The binder covered a largely helical surface of a putative PIN-family toxin, a component of a toxin-antitoxin system from the DPANN group. The surface extended onto a strand and the loop that followed it, and it mixed aliphatic side chains with polar and charged ones.

Target sequence: MQKAVLDTNILVSGILYEAGPQAKLLALARLGKFEVFLSVDIISELRSVLLRPKFNLTEREVDSAIKELLKFCKIIVPSEKLNVVKADPDDNAIIEAAVAGRAQFIVSGDKHLLDIKKFRDAKIVNTFEFFKELAEQTGH

Starting sequence of the 80-residue minibinder: DDDDDDDDDVDALIASLSAGPISVESLRRLGKSYSSAQYRRLLRKVRRLIRKNKNDPKKRQRLTILALIIEAKLEKVEAQ

Predicted structure:
């Protein structure tokens, strides 16, 4: 089973835009087609972003959405601090969770993460590339 | 291994959360599986700490996330 860390913007888009490809990705994870890893740092950034005024969400709405995500995601506790992306603690938290969980994939739309391509055993791919990887695992 | 050992872990987690910053050790204890009653006890303590830490936004946010994690785990255990 494929194991992935999704960056904050993938999670935000998946929660907010029900018809979008990121929501489809989260639906596949909810069905057990792959595992999503989260850490407290990733959840913290997700909550902070969702609470921005432009989204017009209450704390209750944000917390309800995060709790639904937590029902099918696995919580990883990172054991090492990394500085792969200088001066970007949120991107480094993504990598830290992937390393600690031994995730095969980091799914991101962020050019800074995508340009790394691979860190240790984790491939850094966009959403389209990850859908392709999931389709290949079912090779039927 | 059993529920009695897990009660000691719950008590240690509560004490750690009350005393200071949320540590890696506290997060690892949360990774264990607990009973519904243990999760409810943890949740009550965490919610009390959230109210007590209104003047520390970073700690309040991390405690809120812990409460959400505990709630999700509690709901999963009660669905079984």
């Amino acid at each position: 089973m494929q194991k992935a860390v999704l960056d904050t913007n993938i999670l935000v888009s998946g929660i907010l835009y029900e018809a979008g490809p990121q929501a489809k990705l989260l639906a596949l994870a909810r069905l057990g087609k792959f595992e999503v890893f989260l850490s407290v740092d990733i959840i913290s950034e997700l909550r902070s972003v969702l609470l921005r005024p432009k989204f017009n969400l209450t704390e209750r709405e944000v917390d309800s959405a995060i709790k639904e995500l937590l029902k099918f995601c696995k919580i990883i506790v990172p054991s090492e601090k990394l500085n792969v992306v200088k001066a970007d603690p949120d991107d480094n938290a993504i990598i830290e969770a992937a390393v600690a969980g031994r995730a095969q994939f980091i799914v991101s739309g962020d050019k800074h993460l995508l340009d790394i391509k691979k860190f240790r055993d984790a491939k850094i791919v966009n959403t389209f590339e990850f859908f392709k990887e999931l389709a290949e695992q079912t090779g039927h | 291994d059993d529920d009695d050992d897990d009660d000691d872990d719950v008590d240690a987690l509560i004490a750690s959360l009350s005393a200071g910053p949320i540590s890696v050790e506290s997060l690892r204890r949360l990774g264990k599986s607990y009973s519904s009653a243990q999760y409810r006890r943890l949740l009550r303590k965490v919610r009390r700490l959230i109210r007590k830490n209104k003047n520390d936004p970073k700690k309040r946010q991390r405690l809120t996330i812990l409460a959400l994690i505990i709630e999700a785990k509690l709901e999963k255990v009660e669905a079984q």

The binder's fourth helix lay across target residues from Val40 to Ile75, while its second helix reached target Val40 and Val77. Each design added mutations to the incumbent, the best design up to that point, and was compared with it. Nothing was tested experimentally, so all structures and effects on binding were model predictions.

The first design combined Gln61Trp, Ile69Leu and Glu71Lys in the fourth helix. Gln61 had hydrogen-bonded to target Ser44, Ile69 had rested against target Leu70 and Ile75, and Glu71 had formed a salt bridge with target Lys67. The combination was predicted to be severely damaging, and no reliable binding mode emerged. Placing a lysine opposite a target lysine probably turned attraction into repulsion, although the bulky tryptophan or the leucine could also have contributed.

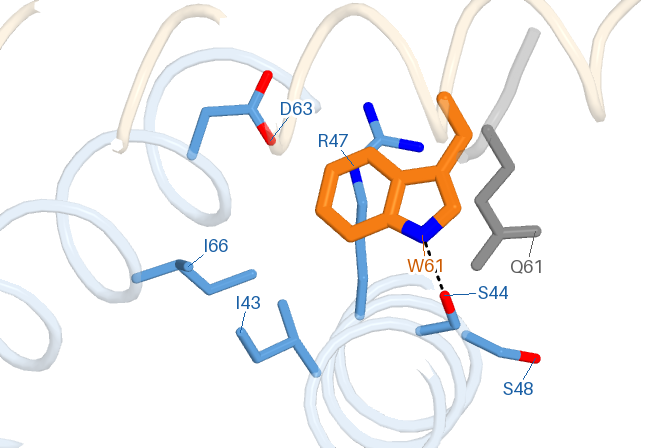
Gln61Trp is shown near target Ser44, Arg47 and Ser48, with the old side chain gray, the new one orange and target residues blue. Here and below, any dashes link polar atoms that lie close in one sampled model; the text goes by what most predictions agree on, which may be fewer bonds.

Arg62Met and Thr64Ala were tried next on the same helix. Arg62 had been salt-bridged to target Asp41, whereas Thr64 had only grazed target Arg47 and Asp63. The pair was predicted to be tolerated, and the starting design remained the incumbent. Met62 lay against target Val40, Ala64 made no persistent contact, and binder Val24 met target Val77. Nonpolar packing may have compensated for the lost charge pair.

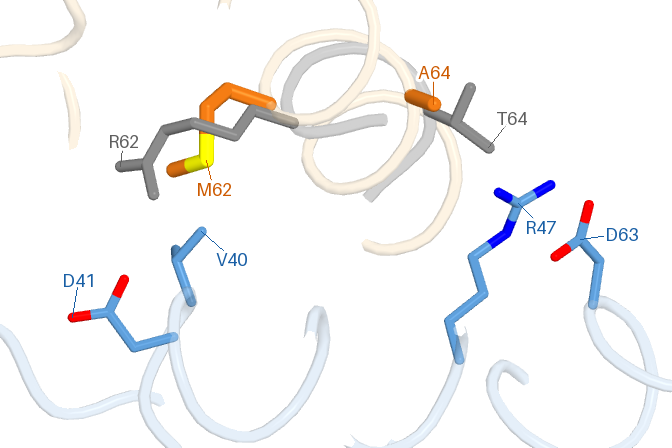
Arg62Met and Thr64Ala are shown with target Val40, Asp41, Arg47 and Asp63.

The third design carried Leu27Pro, Ile65Lys and Glu71Asp. Leu27, in the second helix, had contacted target Val40 and Val77; Ile65 had covered target Val40, Ile43 and Ser44; and Glu71 had paired with target Lys67. These mutations were predicted to be highly damaging. The binder could not be placed with confidence, plausibly because proline disrupts helices and a lysine charge is costly to bury against nonpolar residues.

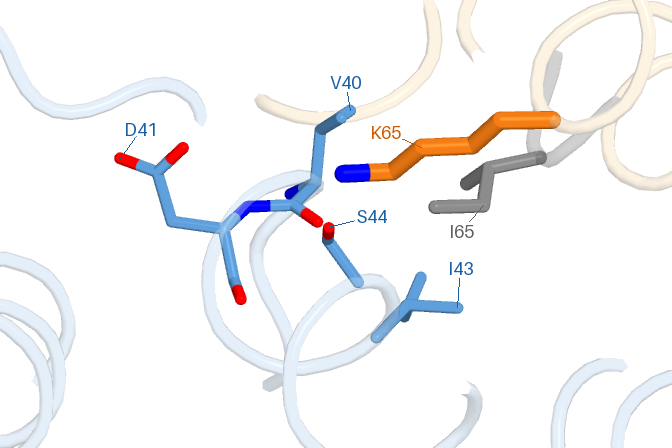
Ile65Lys, superimposed on the incumbent's pose, is shown with target Val40, Ile43 and Ser44.

Arg62Met then returned alongside Ala67Arg. Arg62 had paired with target Asp41, while Ala67, also in the fourth helix, had no stable partner. This design was predicted to be advantageous and became the incumbent. Met62 again met target Val40, and Arg67 formed a salt bridge with target Asp63. Binder Ile69 gained contact with target Ile43, and binder Gln61 lost its bond to the backbone of target Ser44. The earlier neutral result with Met62 pointed to the new salt bridge, though Ala67Arg was never tried alone.

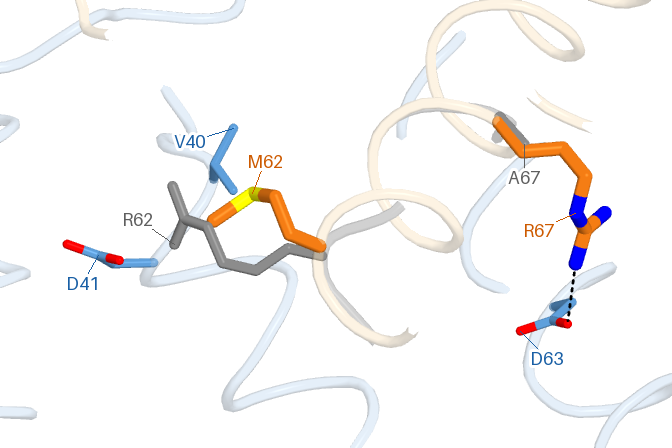
Arg62Met and Ala67Arg appear with target Val40, Asp41 and Asp63.

Met62Ile and Lys76Arg altered residues that had, respectively, touched target Val40 and hydrogen-bonded to the backbone of target Lys71. Predicted to be tolerated but no better, they were not retained. Arg76 preserved the backbone bond, as suited another long hydrogen-bond donor, while Ile62 only brushed target Val40.

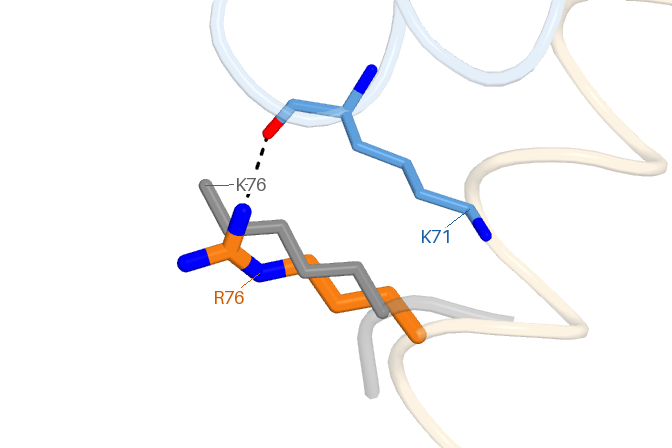
Lys76Arg is shown beside target Lys71.

In the sixth design, Arg67Asn replaced the partner of target Asp63, and Leu68Pro replaced a side chain seated on target Asp63, Ile66 and Lys67. The effect was predicted to be severely damaging. Asn67 had no lasting contact, and binder Glu71 lost its salt bridge to target Lys67. Pro68 kept the leucine's neighbours but, lacking a backbone amide hydrogen, may have destabilized the helix.

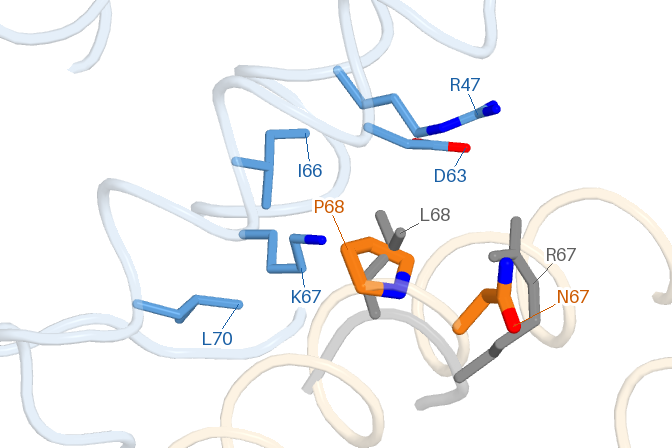
Leu68Pro and Arg67Asn appear with target Asp63, Ile66 and Lys67.

Arg28Leu, Leu68Tyr and Ile69Met followed. Arg28, in the second helix, had skimmed target Val77; Leu68 had sat on target Asp63, Ile66 and Lys67; and Ile69 had contacted target Ile43 and Leu70. Together they were predicted to be highly damaging, leaving no credible complex. The new shapes at binder positions 68 and 69 may have fitted poorly, but there were no contacts to check this against.

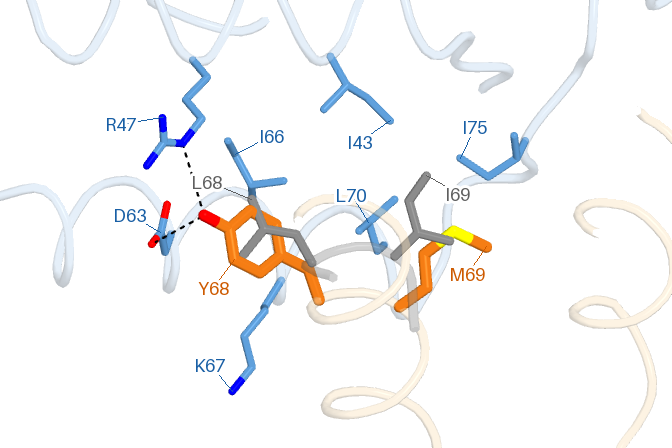
Leu68Tyr and Ile69Met are shown among target Ile43, Asp63, Ile66 and Leu70.

The eighth design introduced Gly31Gln and Lys76Ile. Gly31, in the second helix, had made no regular contact, and Lys76 had bonded to the backbone of target Lys71. The pair was predicted to be advantageous, and both mutations were carried forward. Gln31 hydrogen-bonded to the backbone of target Ile75 and leaned on target Val77, as binder Arg28 now did too, while the new isoleucine packed against target Lys71. Broader packing apparently outweighed a new approach of binder Arg67 to the like-charged target Arg47.

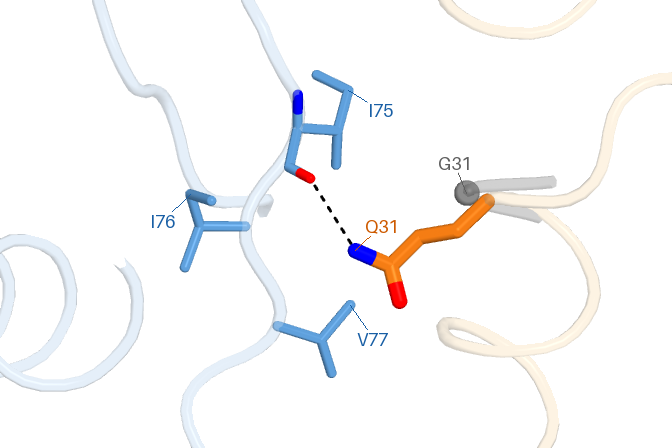
Gly31Gln is shown with target Ile75, Ile76 and Val77.

Val24Thr and Glu71Gln came next. Val24 had lightly touched target Val77 and Pro78, and Glu71 had both packed and paired with target Lys67. The mutations were predicted to be tolerated, leaving the incumbent in place. Thr24 stayed marginal, and Gln71 kept the packing without the charge, which suggested that this salt bridge was dispensable.

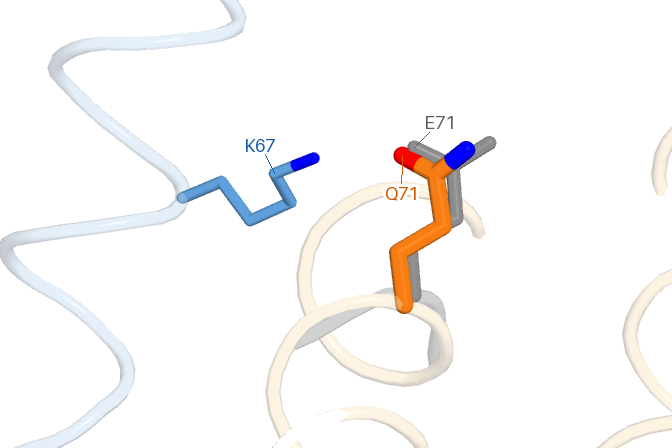
Glu71Gln appears opposite target Lys67.

The tenth design placed Glu75Ala and Ile76Pro near the end of the fourth helix. Both original residues had lain against target Lys71, and Glu75 had formed salt bridges with it and with target Lys67. This change was predicted to be damaging. Ala75 scarcely reached target Lys71, and Pro76 held no stable contact. Lost charge pairing, lost packing and helix fraying were all plausible causes.

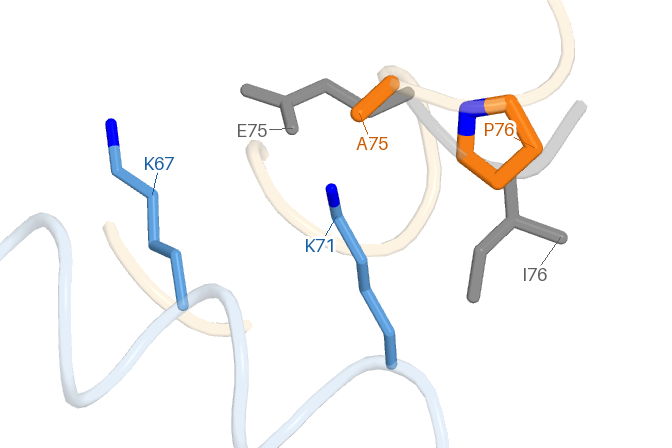
Glu75Ala and Ile76Pro are shown with target Lys67 and Lys71.

Ile22Val, Gln31Val and Gln61Lys were then combined. Ile22 had occupied a loop without steady target contact, Gln31 had engaged target Ile75 and Val77, and Gln61 had hydrogen-bonded to target Ser44. Predicted to be advantageous, this design became the incumbent. Val31 packed against target Ile75 and Val77, and Lys61 hydrogen-bonded to target Ser48, although binder Ile69 lost contact with target Leu70. A compact nonpolar residue may have suited the aliphatic patch, but the three contributions could not be separated.

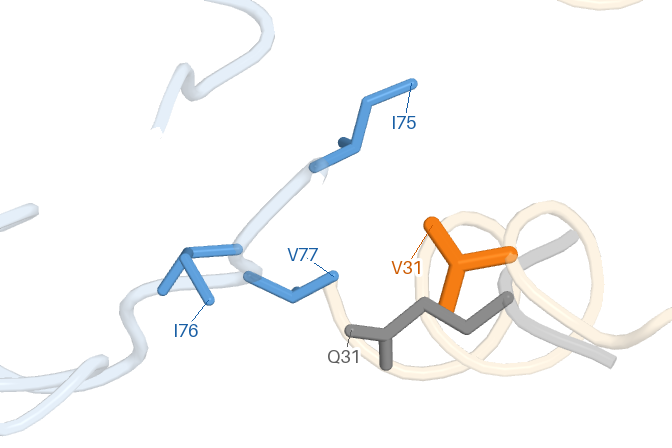
Gln31Val appears beside target Ile75, Ile76 and Val77.

The twelfth design comprised Leu27Met, Val31Gln and Ala37Lys. Leu27 had touched target Val40 and Val77, Val31 had touched target Ile75 and Val77, and Ala37, in the third helix, had no consistent partner. The set was predicted to be damaging. Met27 kept the same neighbours, Lys37 stayed off the interface, and Gln31 regained its backbone bond. Neither Gln31 nor binder Ile69 packed against target Ile75, which may have explained the decline.

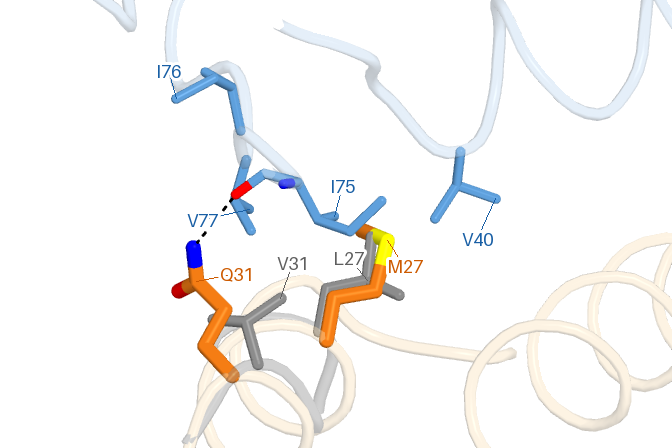
Val31Gln and Leu27Met are shown with target Val40, Ile75 and Val77.

Arg28Glu and Leu66Ile changed one residue that had rested on target Val77 and another that had grazed target Val40. They were predicted to be tolerated and were not adopted. Ile66 made no steady contact, and Glu28 still lay against target Val77, implying that this contact depended little on charge.

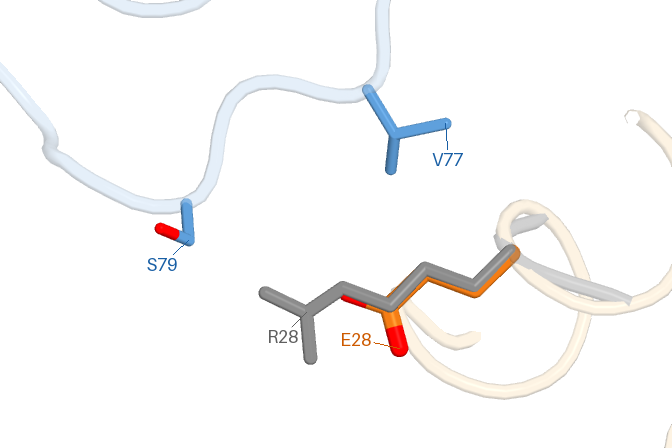
Arg28Glu appears with target Val77 and Ser79.

Lys32Ser was next paired with Ile65Ala. Lys32, in a loop, had not engaged the target, whereas Ile65 had spanned target Val40, Ile43, Ser44 and Arg47. The result was predicted to be damaging. Ala65 reached only target Ile43 and Ser44. The smaller side chain probably left the site underfilled, despite new contacts of binder Thr64 with target Arg47 and binder Ile69 with target Leu70.

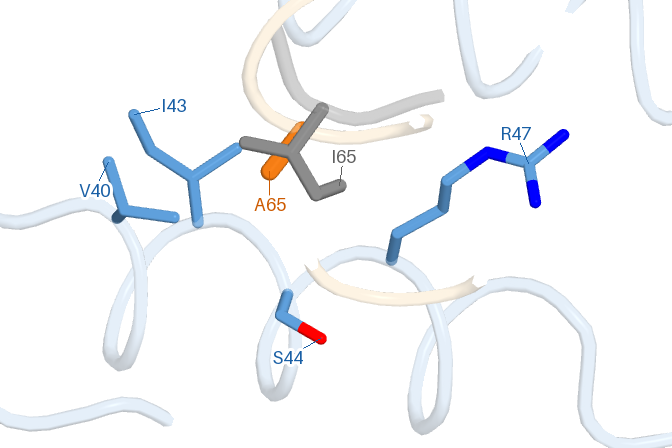
Ile65Ala is shown against target Val40, Ile43, Ser44 and Arg47.

The fifteenth design contained Ser23Leu, Val31Gln and Gln38Lys. Of the original residues, only Val31 had consistently touched the target, at Ile75 and Val77. These mutations were predicted to be severely damaging. Gln31 bonded to the backbone of target Ile75 but lacked the valine's packing, and binder Arg28, Ile65 and Ile69 lost contact with target Val77, Arg47 and Ile43, respectively. Leu23 and Lys38 remained outside the interface, so contacts did not reveal their role in this apparent loosening.

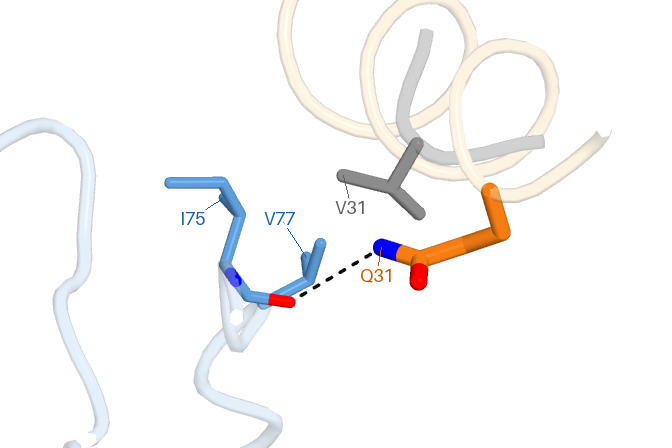
Val31Gln appears with target Ile75 and Val77.

Leu66His, Leu68Tyr and Glu71Asp were tried together. Leu66 had brushed target Val40, Leu68 had covered target Asp63, Ile66 and Lys67, and Glu71 had paired with that lysine. The design was predicted to be highly damaging. Tyr68 packed extensively and hydrogen-bonded to target Arg47 and Asp63, but His66 had no stable contact, Asp71 formed no salt bridge, and binder Val31 came away from target Ile75 and Val77. Accommodating the ring may have shifted the binder at the expense of its second helix.

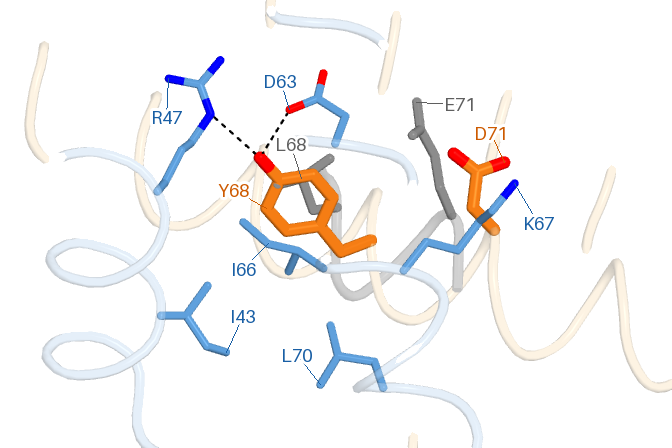
Leu68Tyr and Glu71Asp are shown with target Arg47, Asp63, Ile66 and Lys67.

Lys61Ala and Leu68Phe replaced the hydrogen-bond partner of target Ser48 and the leucine lying on target Asp63, Ile66 and Lys67. This pair was predicted to be severely damaging. Phe68 retained those neighbours, but Ala61 no longer engaged the target, and binder Ile65 lost target Val40 and Arg47. The missing bond, aromatic bulk or both may have unseated the helix.

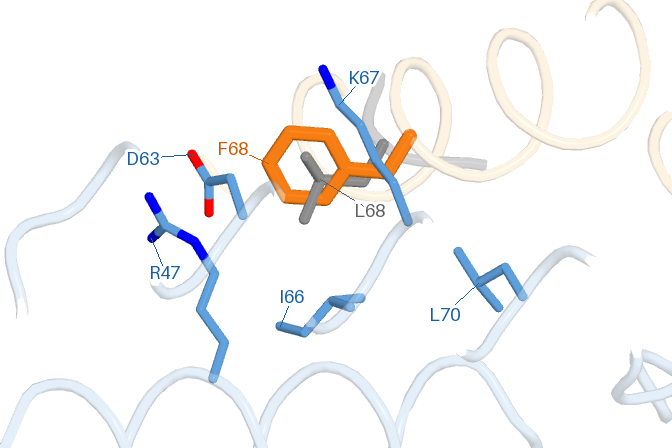
Leu68Phe appears among target Asp63, Ile66, Lys67 and Leu70.

The eighteenth design carried Val24Ala, Val31Phe and Glu75Met. Val24 had contacted target Ser79, Val31 had contacted target Ile75 and Val77, and Glu75 had bridged target Lys67 and Lys71. The combination was predicted to be damaging. Ala24 merely grazed target Val77, Phe31 spread across target Ile75 to Val77, and Met75 touched both lysines without pairing with their charges. The lost salt bridges and reduced packing by binder Ile65 and Ile69 were possible causes.

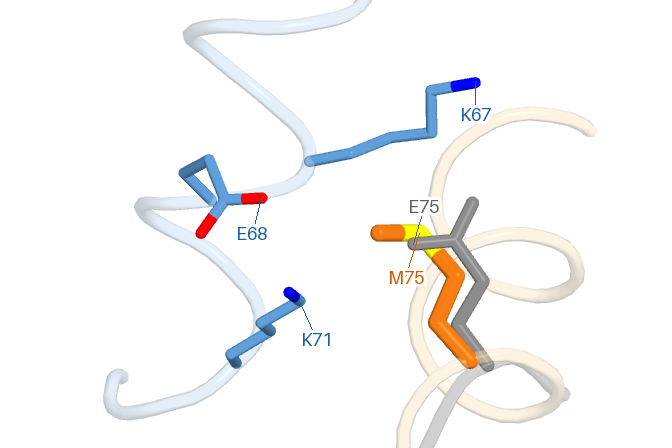
Glu75Met is shown with target Lys67, Glu68 and Lys71.

Ile65Asn, Leu66Asp and Leu68Phe followed. Ile65 had covered target Val40, Ile43, Ser44 and Arg47, Leu66 had skimmed target Val40, and Leu68 had rested on target Asp63, Ile66 and Lys67. The mutations were predicted to be highly damaging, and no dependable placement was found. Polar residues facing a nonpolar patch, together with a larger ring nearby, probably undermined the central packing.

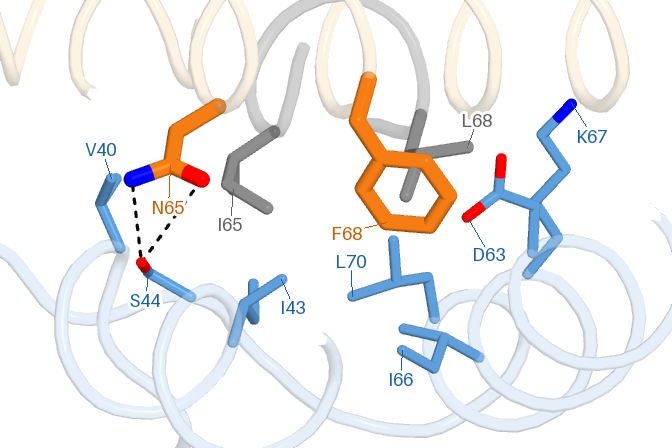
Leu68Phe and Ile65Asn appear with target Val40, Ile43, Ile66 and Leu70.

The best design overall was the eleventh, which differed from the start by Ile22Val, Gly31Val, Gln61Lys, Arg62Met, Ala67Arg and Lys76Ile. Collectively, these mutations were predicted to be strongly advantageous, and the interface was modelled with confidence.

Final sequence: DDDDDDDDDVDALIASLSAGPVSVESLRRLVKSYSSAQYRRLLRKVRRLIRKNKNDPKKRKMLTILRLIIEAKLEIVEAQ

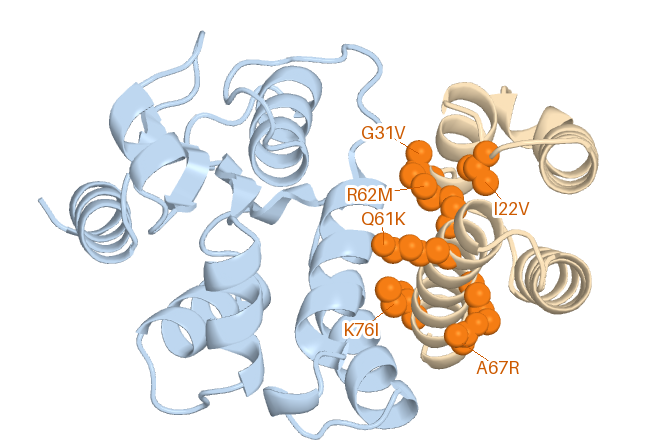
The final complex is shown with the target pale blue, the binder pale orange and side chains that differ from the start as orange spheres.

The predictions favored a binder with a medium-sized aliphatic core: Ile65 over target Val40 and Ile43, Leu68 against target Ile66, and Ile69 against target Ile43 and Ile75. From the second helix, Leu27 and a compact Val31 extended this surface to target Val77. Around the core, the favored combination placed Lys61 at target Ser48, Met62 on target Val40, Arg67 opposite target Asp63, an acidic Glu75 by target Lys67 and Lys71, and a nonpolar Ile76 on target Lys71. Binder positions 28 and 62 accepted varied chemistry, and position 71 accepted glutamine.

The predictions disfavored designs with proline in an interface helix, an aromatic residue at binder position 68, a small or polar residue at 65, or no negative charge at 75. Because mutations were always made in combination, these preferences were inferences about individual positions. Added local contacts were not favored when packing elsewhere in the aliphatic core was given up without compensation.